An acidic protein surface poses a chemical problem: its carboxylates are well solvated, and a binder must repay the cost of displacing that water. The site here, on the YjbR protein from Actinomycetes, mixes glutamate and aspartate with nonpolar side chains, mostly on helices. All structures and binding outcomes below were computed, and none was tested by experiment.

Target sequence: MPDRPDVPPALVERLRGLLRFPECHEEDAWTGVRWRVRKATVAHVFGGEDQLFRVTFRAEPQEVRAFEHLGHPYFRAGWGVDAVGVVLDGGTDWDEMAELLTDSYCIQAPRQLADAVDRPEPAG

Starting design, a 74-residue helical minibinder: MEELVREVERRLEELAAGSKNARQLRRFFRYYRVLIRESPERARGLLEDYRPLMDDELYAVIERMYEREVAARQ

Folding the sequences together gives this model.
């Protein structure tokens, strides 16, 4: 039997709401659920052997280093230069998650799609 | 310290809403405010990592926060 817990449907639903980007598709992964634009992964939520849920995504180099400095709940994922993650629990800042996932999408998506989600300049 | 925080917040509000740099700097500052109380050394490292996104004036105000925190601990 797998030691990793299934991701609760409510948590997947929460993330789905934050990942409503052009051509961003949800799919089952070997464990958990991932979202992709074309062939690039934007986010992957899964349960760990420690029974904690986490989401991984892409970040700019300065933020990868920031996640190393900050420590729990932030972490640098070990499989990629630009992969980071957050351990999800009752203290999770979901407004921040929306920002982080938007940035991951904009890194992974073709420029024209990414430009569609960037906000316009503020009124001066 | 409160005056410095307000000055940083004012400068961050002047950045273009929705721009990648603005989002990155606003998120950085949220991290920085927490981290500076826990570990000024790590907060300083974080500041230097984000330096390329900042103009000189913004950096100077944020650096003054570090100096004040260090001084307060003596």
């Amino acid at each position: 039997m797998p030691d990793r817990p299934d991701v609760p449907p409510a948590l997947v639903e929460r993330l789905r709401g934050l990942l409503r980007f052009p051509e961003c598709h949800e799919e089952d992964a070997w464990t958990g659920v991932r979202w992709r634009v074309r062939k690039a992964t934007v986010a992957h939520v899964f349960g760990g052997e420690d029974q904690l849920f986490r989401v991984t995504f892409r970040a700019e180099p300065q933020e990868v280093r920031a996640f190393e400095h900050l420590g729990h709940p932030y972490f640098r994922a070990g499989w990629g230069v630009d992969a980071v993650g957050v351990v999800l629990d009752g203290g999770t800042d979901w407004d921040e998650m929306a920002e982080l996932l938007t940035d991951s999408y904009c890194i992974q998506a073709p420029r024209q799609l990414a430009d569609a989600v960037d906000r316009p300049e503020p009124a001066g | 310290m409160e005056e410095l925080v307000r000055e940083v917040e004012r400068r961050l509000e002047e950045l273009a809403a929705g721009s990648k740099n603005a989002r990155q700097l606003r998120r950085f500052f949220r991290y920085y405010r927490v981290l500076i109380r826990e570990s000024p050394e790590r907060a300083r490292g974080l500041l230097e990592d984000y330096r390329p996104l900042m103009d000189d004036e913004l950096y100077a105000v944020i650096e003054r926060m570090y100096e004040r925190e260090v001084a307060a601990r003596q």

The binder initially faced the site mainly with its second and third helices. Each variant was made from the working design, the best so far, and compared with it.

## Variant 1: Y31D and R42N

Binder Y31, on helix 2, packed against target L70 and Y74 and hydrogen-bonded to E96. Binder R42, on helix 3, bonded to the target backbone at H69. Together, Y31D and R42N yielded a far looser predicted binder and were discarded. No reliable pose emerged. Trading a ring and a positive charge for short side chains, one acidic, probably suited this surface poorly.

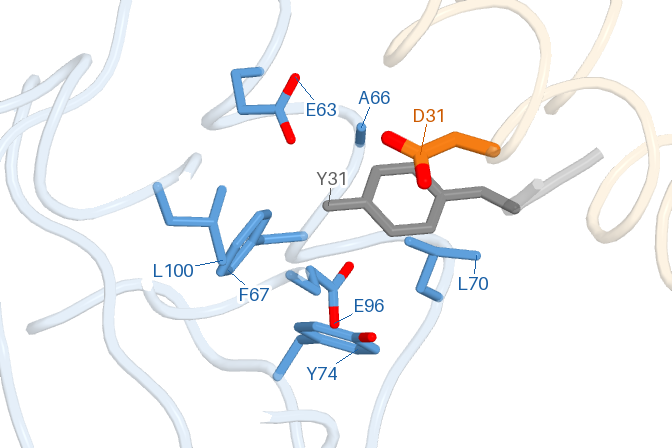
Y31D near target L70, Y74 and E96, with the old side chain gray, the new one orange and target residues blue. Each close-up shows one of several predicted models, with close polar atoms joined by dashes; some don't hold up in repeat predictions, and the text doesn't count them.

## Variant 2: R27W and Y31N

Binder R27, on helix 2, formed salt bridges with target E63, E99 and D103 and lay against L100. When R27W went in with Y31N, which removed the ring beside target L70, predicted affinity fell. The tryptophan packed broadly, including on target F67, Y74 and L100, and bonded to E96, while the asparagine touched only L70. The added packing apparently could not replace the lost salt bridges and tyrosine.

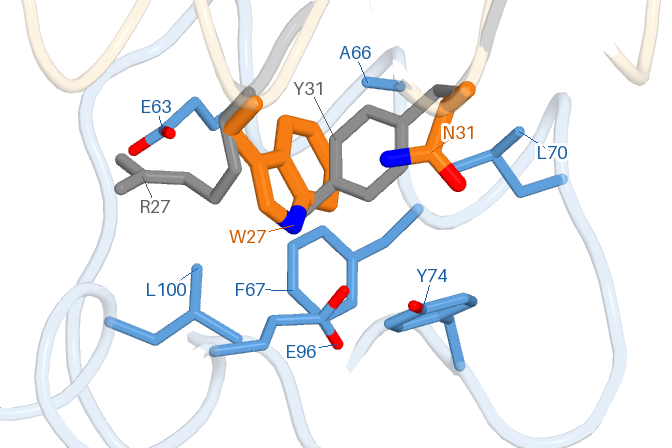
R27W and Y31N with target E63, F67, L70, Y74, E96 and L100.

## Variant 3: L15F and D49T

Binder L15, in a loop, had no stable target contact. Binder D49, on helix 3, paired with target R65 and hydrogen-bonded to H69. Following L15F and D49T, modelled binding was weaker. F15 stayed out of contact, and T49 touched target Q62 instead. Losing the charge pair was a plausible cause, though L15F may have contributed.

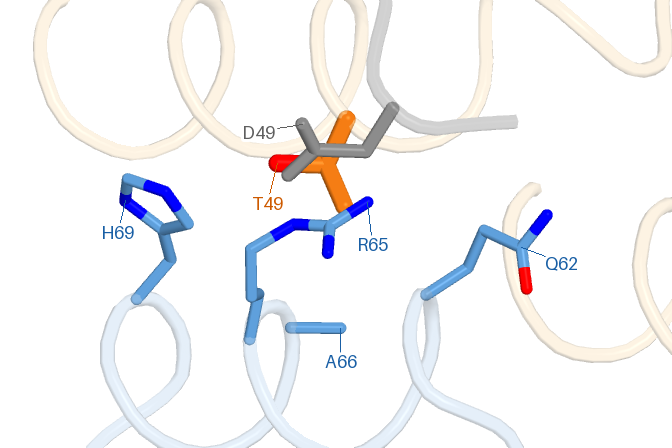
D49T with target Q62, R65, A66 and H69.

## Variant 4: E38R

Binder E38, on helix 2, made no lasting contact with the target. E38R yielded a tighter predicted binder, which became the working design. The arginine hydrogen-bonded to the backbone of target L70, and the pose shifted: binder R23 left target D118 to lie against P122 and the like-charged R119. The new bond and the charge reversal near an acidic surface probably both helped.

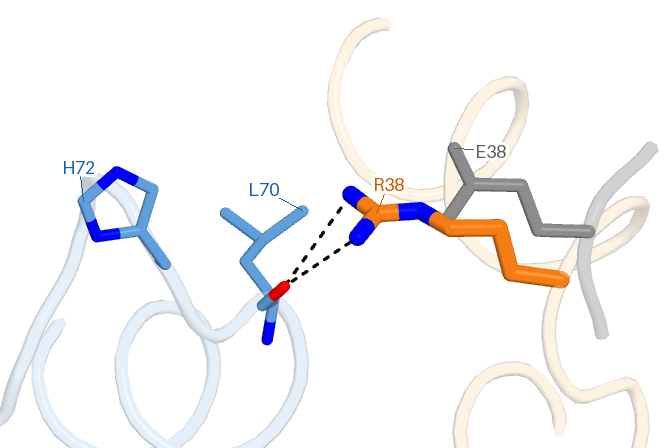
E38R with target L70 and H72.

## Variant 5: Y31R and V34Y

Binder Y31 now bonded to target E63 and packed on E63, A66 and L70, while binder V34, a turn further along, also touched L70. With Y31R and V34Y, predicted affinity fell sharply. R31 gained salt bridges to target E63 and E96, but Y34 made no stable contact, and binder L35 and R42 stopped packing on H69. Extra charge pairs seemed a poor substitute for close packing here.

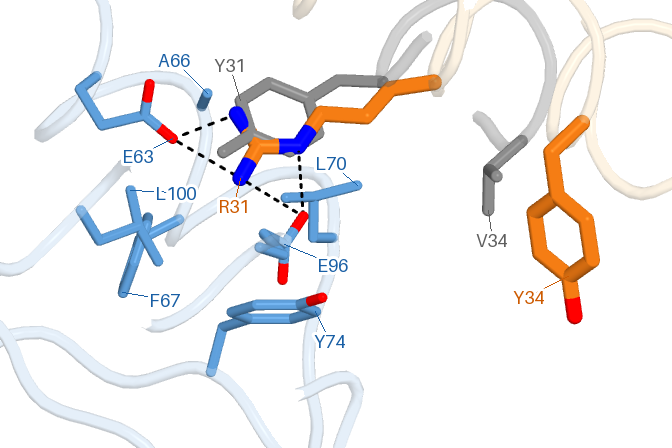
Y31R and V34Y with target E63, A66, L70 and E96.

## Variant 6: R30Y and L35F

On helix 2, binder R30 paired with target E96 and E99 and bonded to the A123 backbone, while binder L35 rested on H69 and L70. Following R30Y and L35F, modelled binding was much weaker, with no dependable pose. Lost charge, crowding by the phenylalanine, or both could have been responsible.

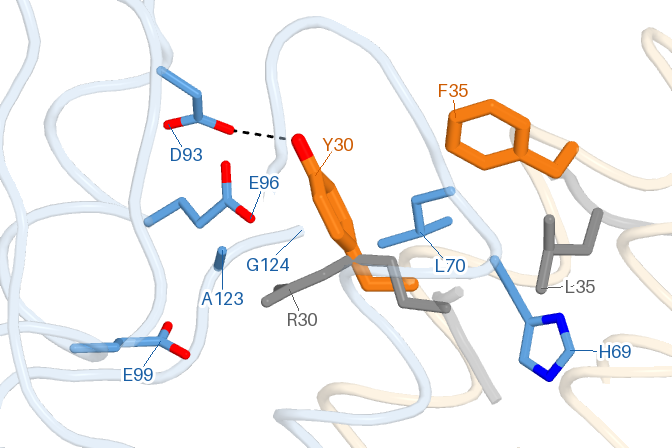
R30Y and L35F with target H69, L70, E96, E99 and A123.

## Variant 7: R30Y and D49A

Binder R30 still paired with target E96 and E99, and binder D49 with R65. R30Y combined with D49A yielded a looser predicted binder. Y30 bonded to target D93 and packed on A123 and G124, while A49 merely touched R65. Both positions gave up salt bridges, the likely cost. The milder loss cast suspicion on L35F in the previous variant.

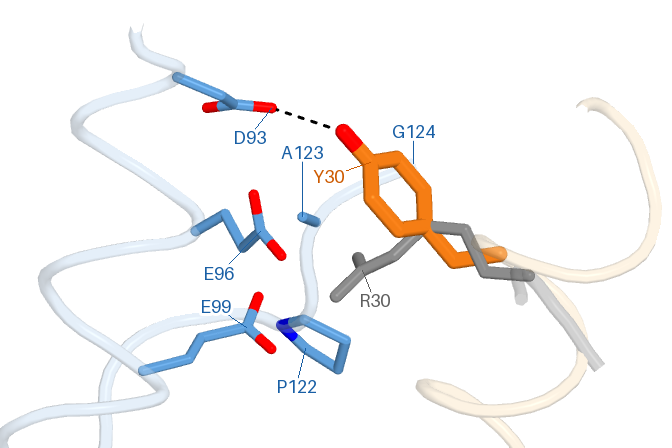
R30Y with target D93, E96, E99, A123 and G124.

## Variant 8: Y50L

Binder Y50, on helix 3, packed against target Q62. With Y50L alone, predicted affinity fell. The leucine only grazed target A66, and despite new packing by binder Q24 and F28, R30 lost its bridge to E99 and Y31 its bond to E63. The tyrosine may have helped seat both helices.

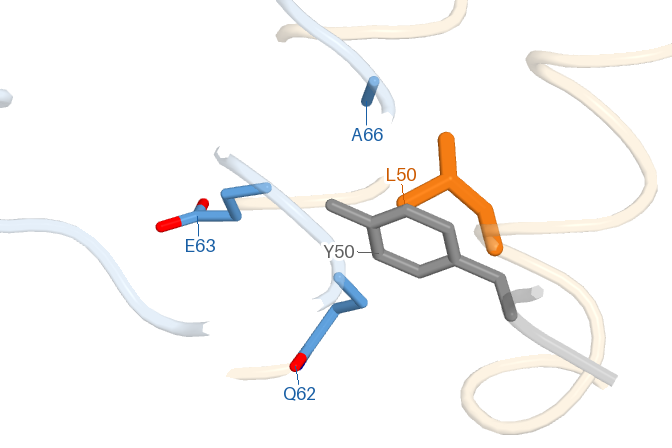
Y50L with target Q62, E63 and A66.

## Variant 9: A17P and R27K

Binder A17, in a loop, no longer touched the target steadily, while binder R27 bridged target E63, E99 and D103. Following A17P and R27K, modelled binding was about as strong as before, and the working design stayed unchanged. P17 remained out of contact. K27 kept the E63 and D103 bridges and packed on E99 and P122, suggesting that lysine supplied most of what this position needed.

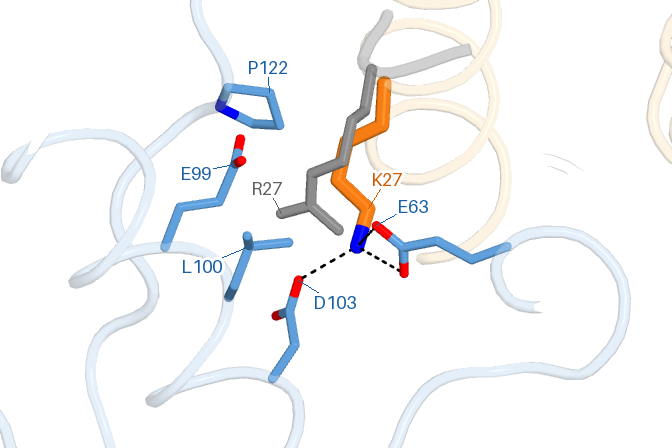
R27K with target E63, E99, D103 and P122.

## Variant 10: R23M and R27Y

Binder R23, on helix 2, shared target D103 with R27, which also paired with E63 and E99. R23M and R27Y yielded a far looser predicted binder that could not be placed with confidence. Removing both charges probably left this acidic cluster without adequate partners.

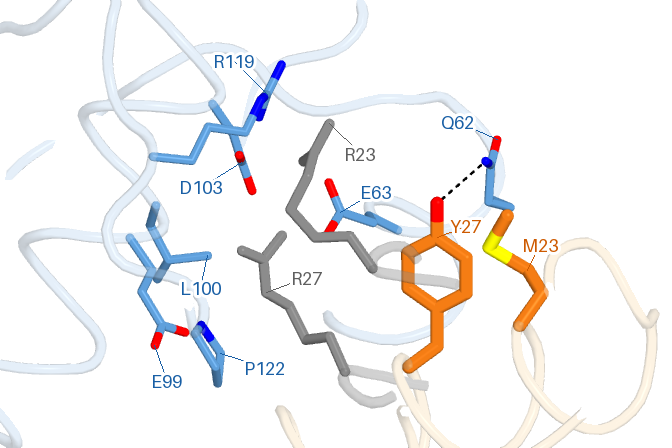
R23M and R27Y with target E63, E99, D103 and R119.

## Variant 11: Y31V

Binder Y31 bonded to target E63 and lay across A66 and L70. When Y31V went in alone, predicted affinity fell. Valine still touched A66 and L70 but lost E63, and the pose shifted. This isolated the tyrosine's value, which likely came from combining a broad ring with a hydroxyl.

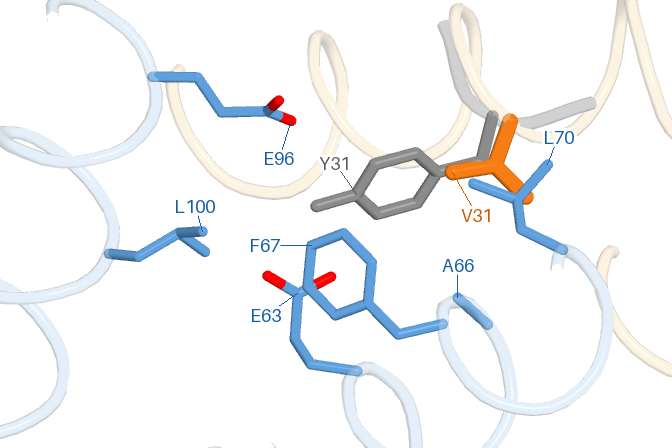
Y31V with target E63, A66 and L70.

## Variant 12: E13G and I36L

Neither binder E13, on helix 1, nor I36, on helix 2, touched the target consistently. Following E13G and I36L, modelled binding was stronger, and both mutations entered the working design. Neither new residue made contact, although binder Y31 gained packing on target F67. Reduced negative charge or subtle repacking might have helped, but direct contacts did not explain the gain.

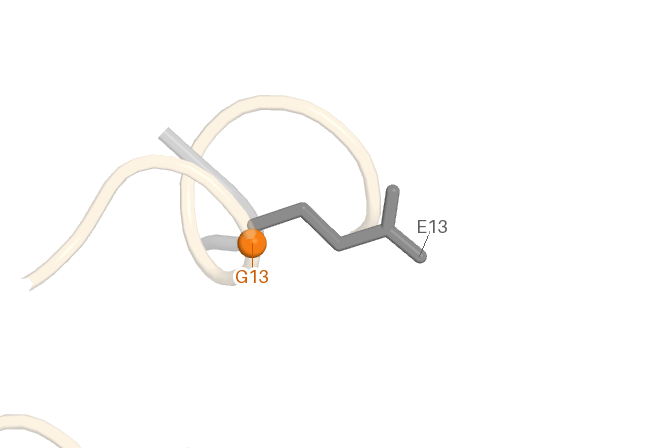
E13G, with no target residue near enough to be drawn.

## Variant 13: R27K and D56P

Binder R27 held its bridges to target E63, E99 and D103, while binder D56, on helix 4, had no stable contact. R27K with D56P yielded a predicted binder roughly equivalent to the working design and was not adopted. Lysine again kept E63 and D103, and proline made no contact. Positive charge seemed to matter more at position 27 than arginine's shape.

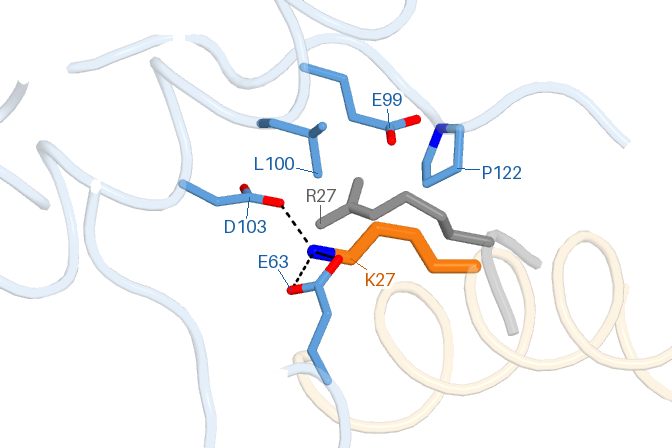
R27K with target E63, E99, L100 and D103.

## Variant 14: L35F and D49E

Binder L35 packed on target H69 and L70, and binder D49 paired with R65. With L35F and D49E, predicted affinity dropped steeply, and no credible pose remained. Because D49E preserved the charge and L35F had accompanied a similar collapse before, crowding at position 35 was the likelier cause, though neither mutation was tried alone.

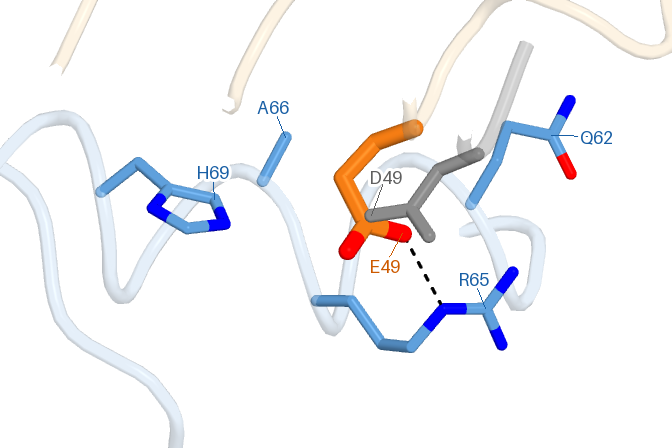
D49E with target Q62, R65, A66 and H69.

## Variant 15: R26K and G45S

Binder R26, on helix 2, paired with target E121 and packed on P122. Binder G45, on helix 3, only brushed H69. Following R26K and G45S, modelled binding was stronger, and both were carried forward. The contacts at these positions were unchanged and offered no explanation. Serine may have steadied the helix relative to flexible glycine.

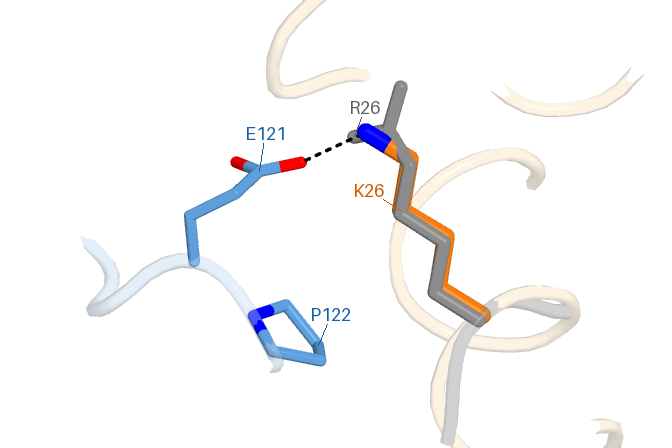
R26K with target E121 and P122.

## Variant 16: L12I and S45G

Binder L12, on helix 1, made no stable target contact, and binder S45 lightly touched target H69. L12I and S45G yielded a looser predicted binder and were discarded. I12 made no contact, G45 lost H69, and binder Y31 stopped packing on E63. This fitted a benefit from serine, although L12I confounded the comparison.

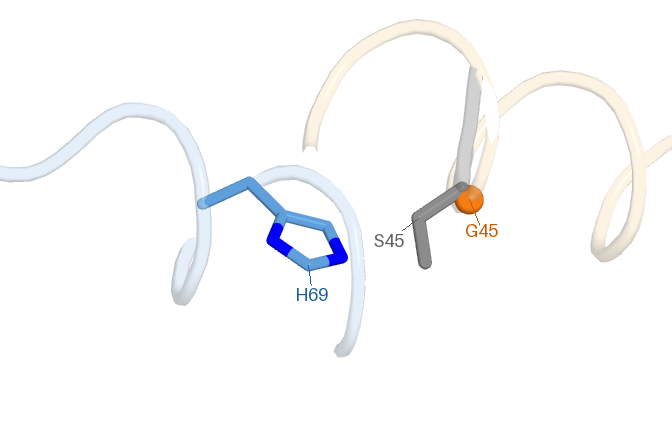
S45G with target H69.

## What this target wants

The best design was variant 15, carrying E13G, R26K, I36L, E38R and G45S. It was predicted to bind far better than the starting design, through a confidently modelled interface.

Final sequence: MEELVREVERRLGELAAGSKNARQLKRFFRYYRVLLRRSPERARSLLEDYRPLMDDELYAVIERMYEREVAARQ

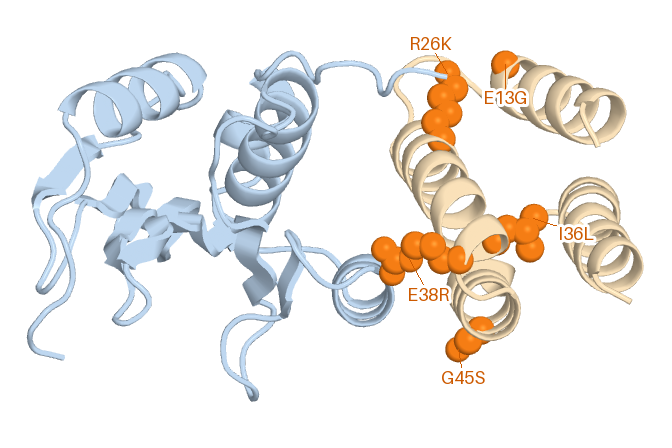
The final complex, with the target pale blue, the binder pale orange and side chains that differ from the start as orange spheres.

The predictions favored a positively charged face on helix 2. Binder R23, R27 and R30 met target E63, E96, E99 and D103, flanked by K20 against E60 and K26 against E121. Lysine was tolerated at position 27. Binder R38 and R42 bonded to the target backbone at L70 and H69, and E38R was the only gain traced to a single mutation.

Around target A66, F67, H69 and L70, the predictions favored tyrosine at binder position 31, supported by aliphatic V34, L35 and L46. On helix 3 they favored Y50 against target Q62 and, less certainly, S45 near H69 and D49 opposite R65.

The clearest changes to avoid were shrinking Y31 or Y50. Evidence from paired mutations also argued against replacing the central positive charges with neutral side chains, or putting bulky rings at positions 34 and 35.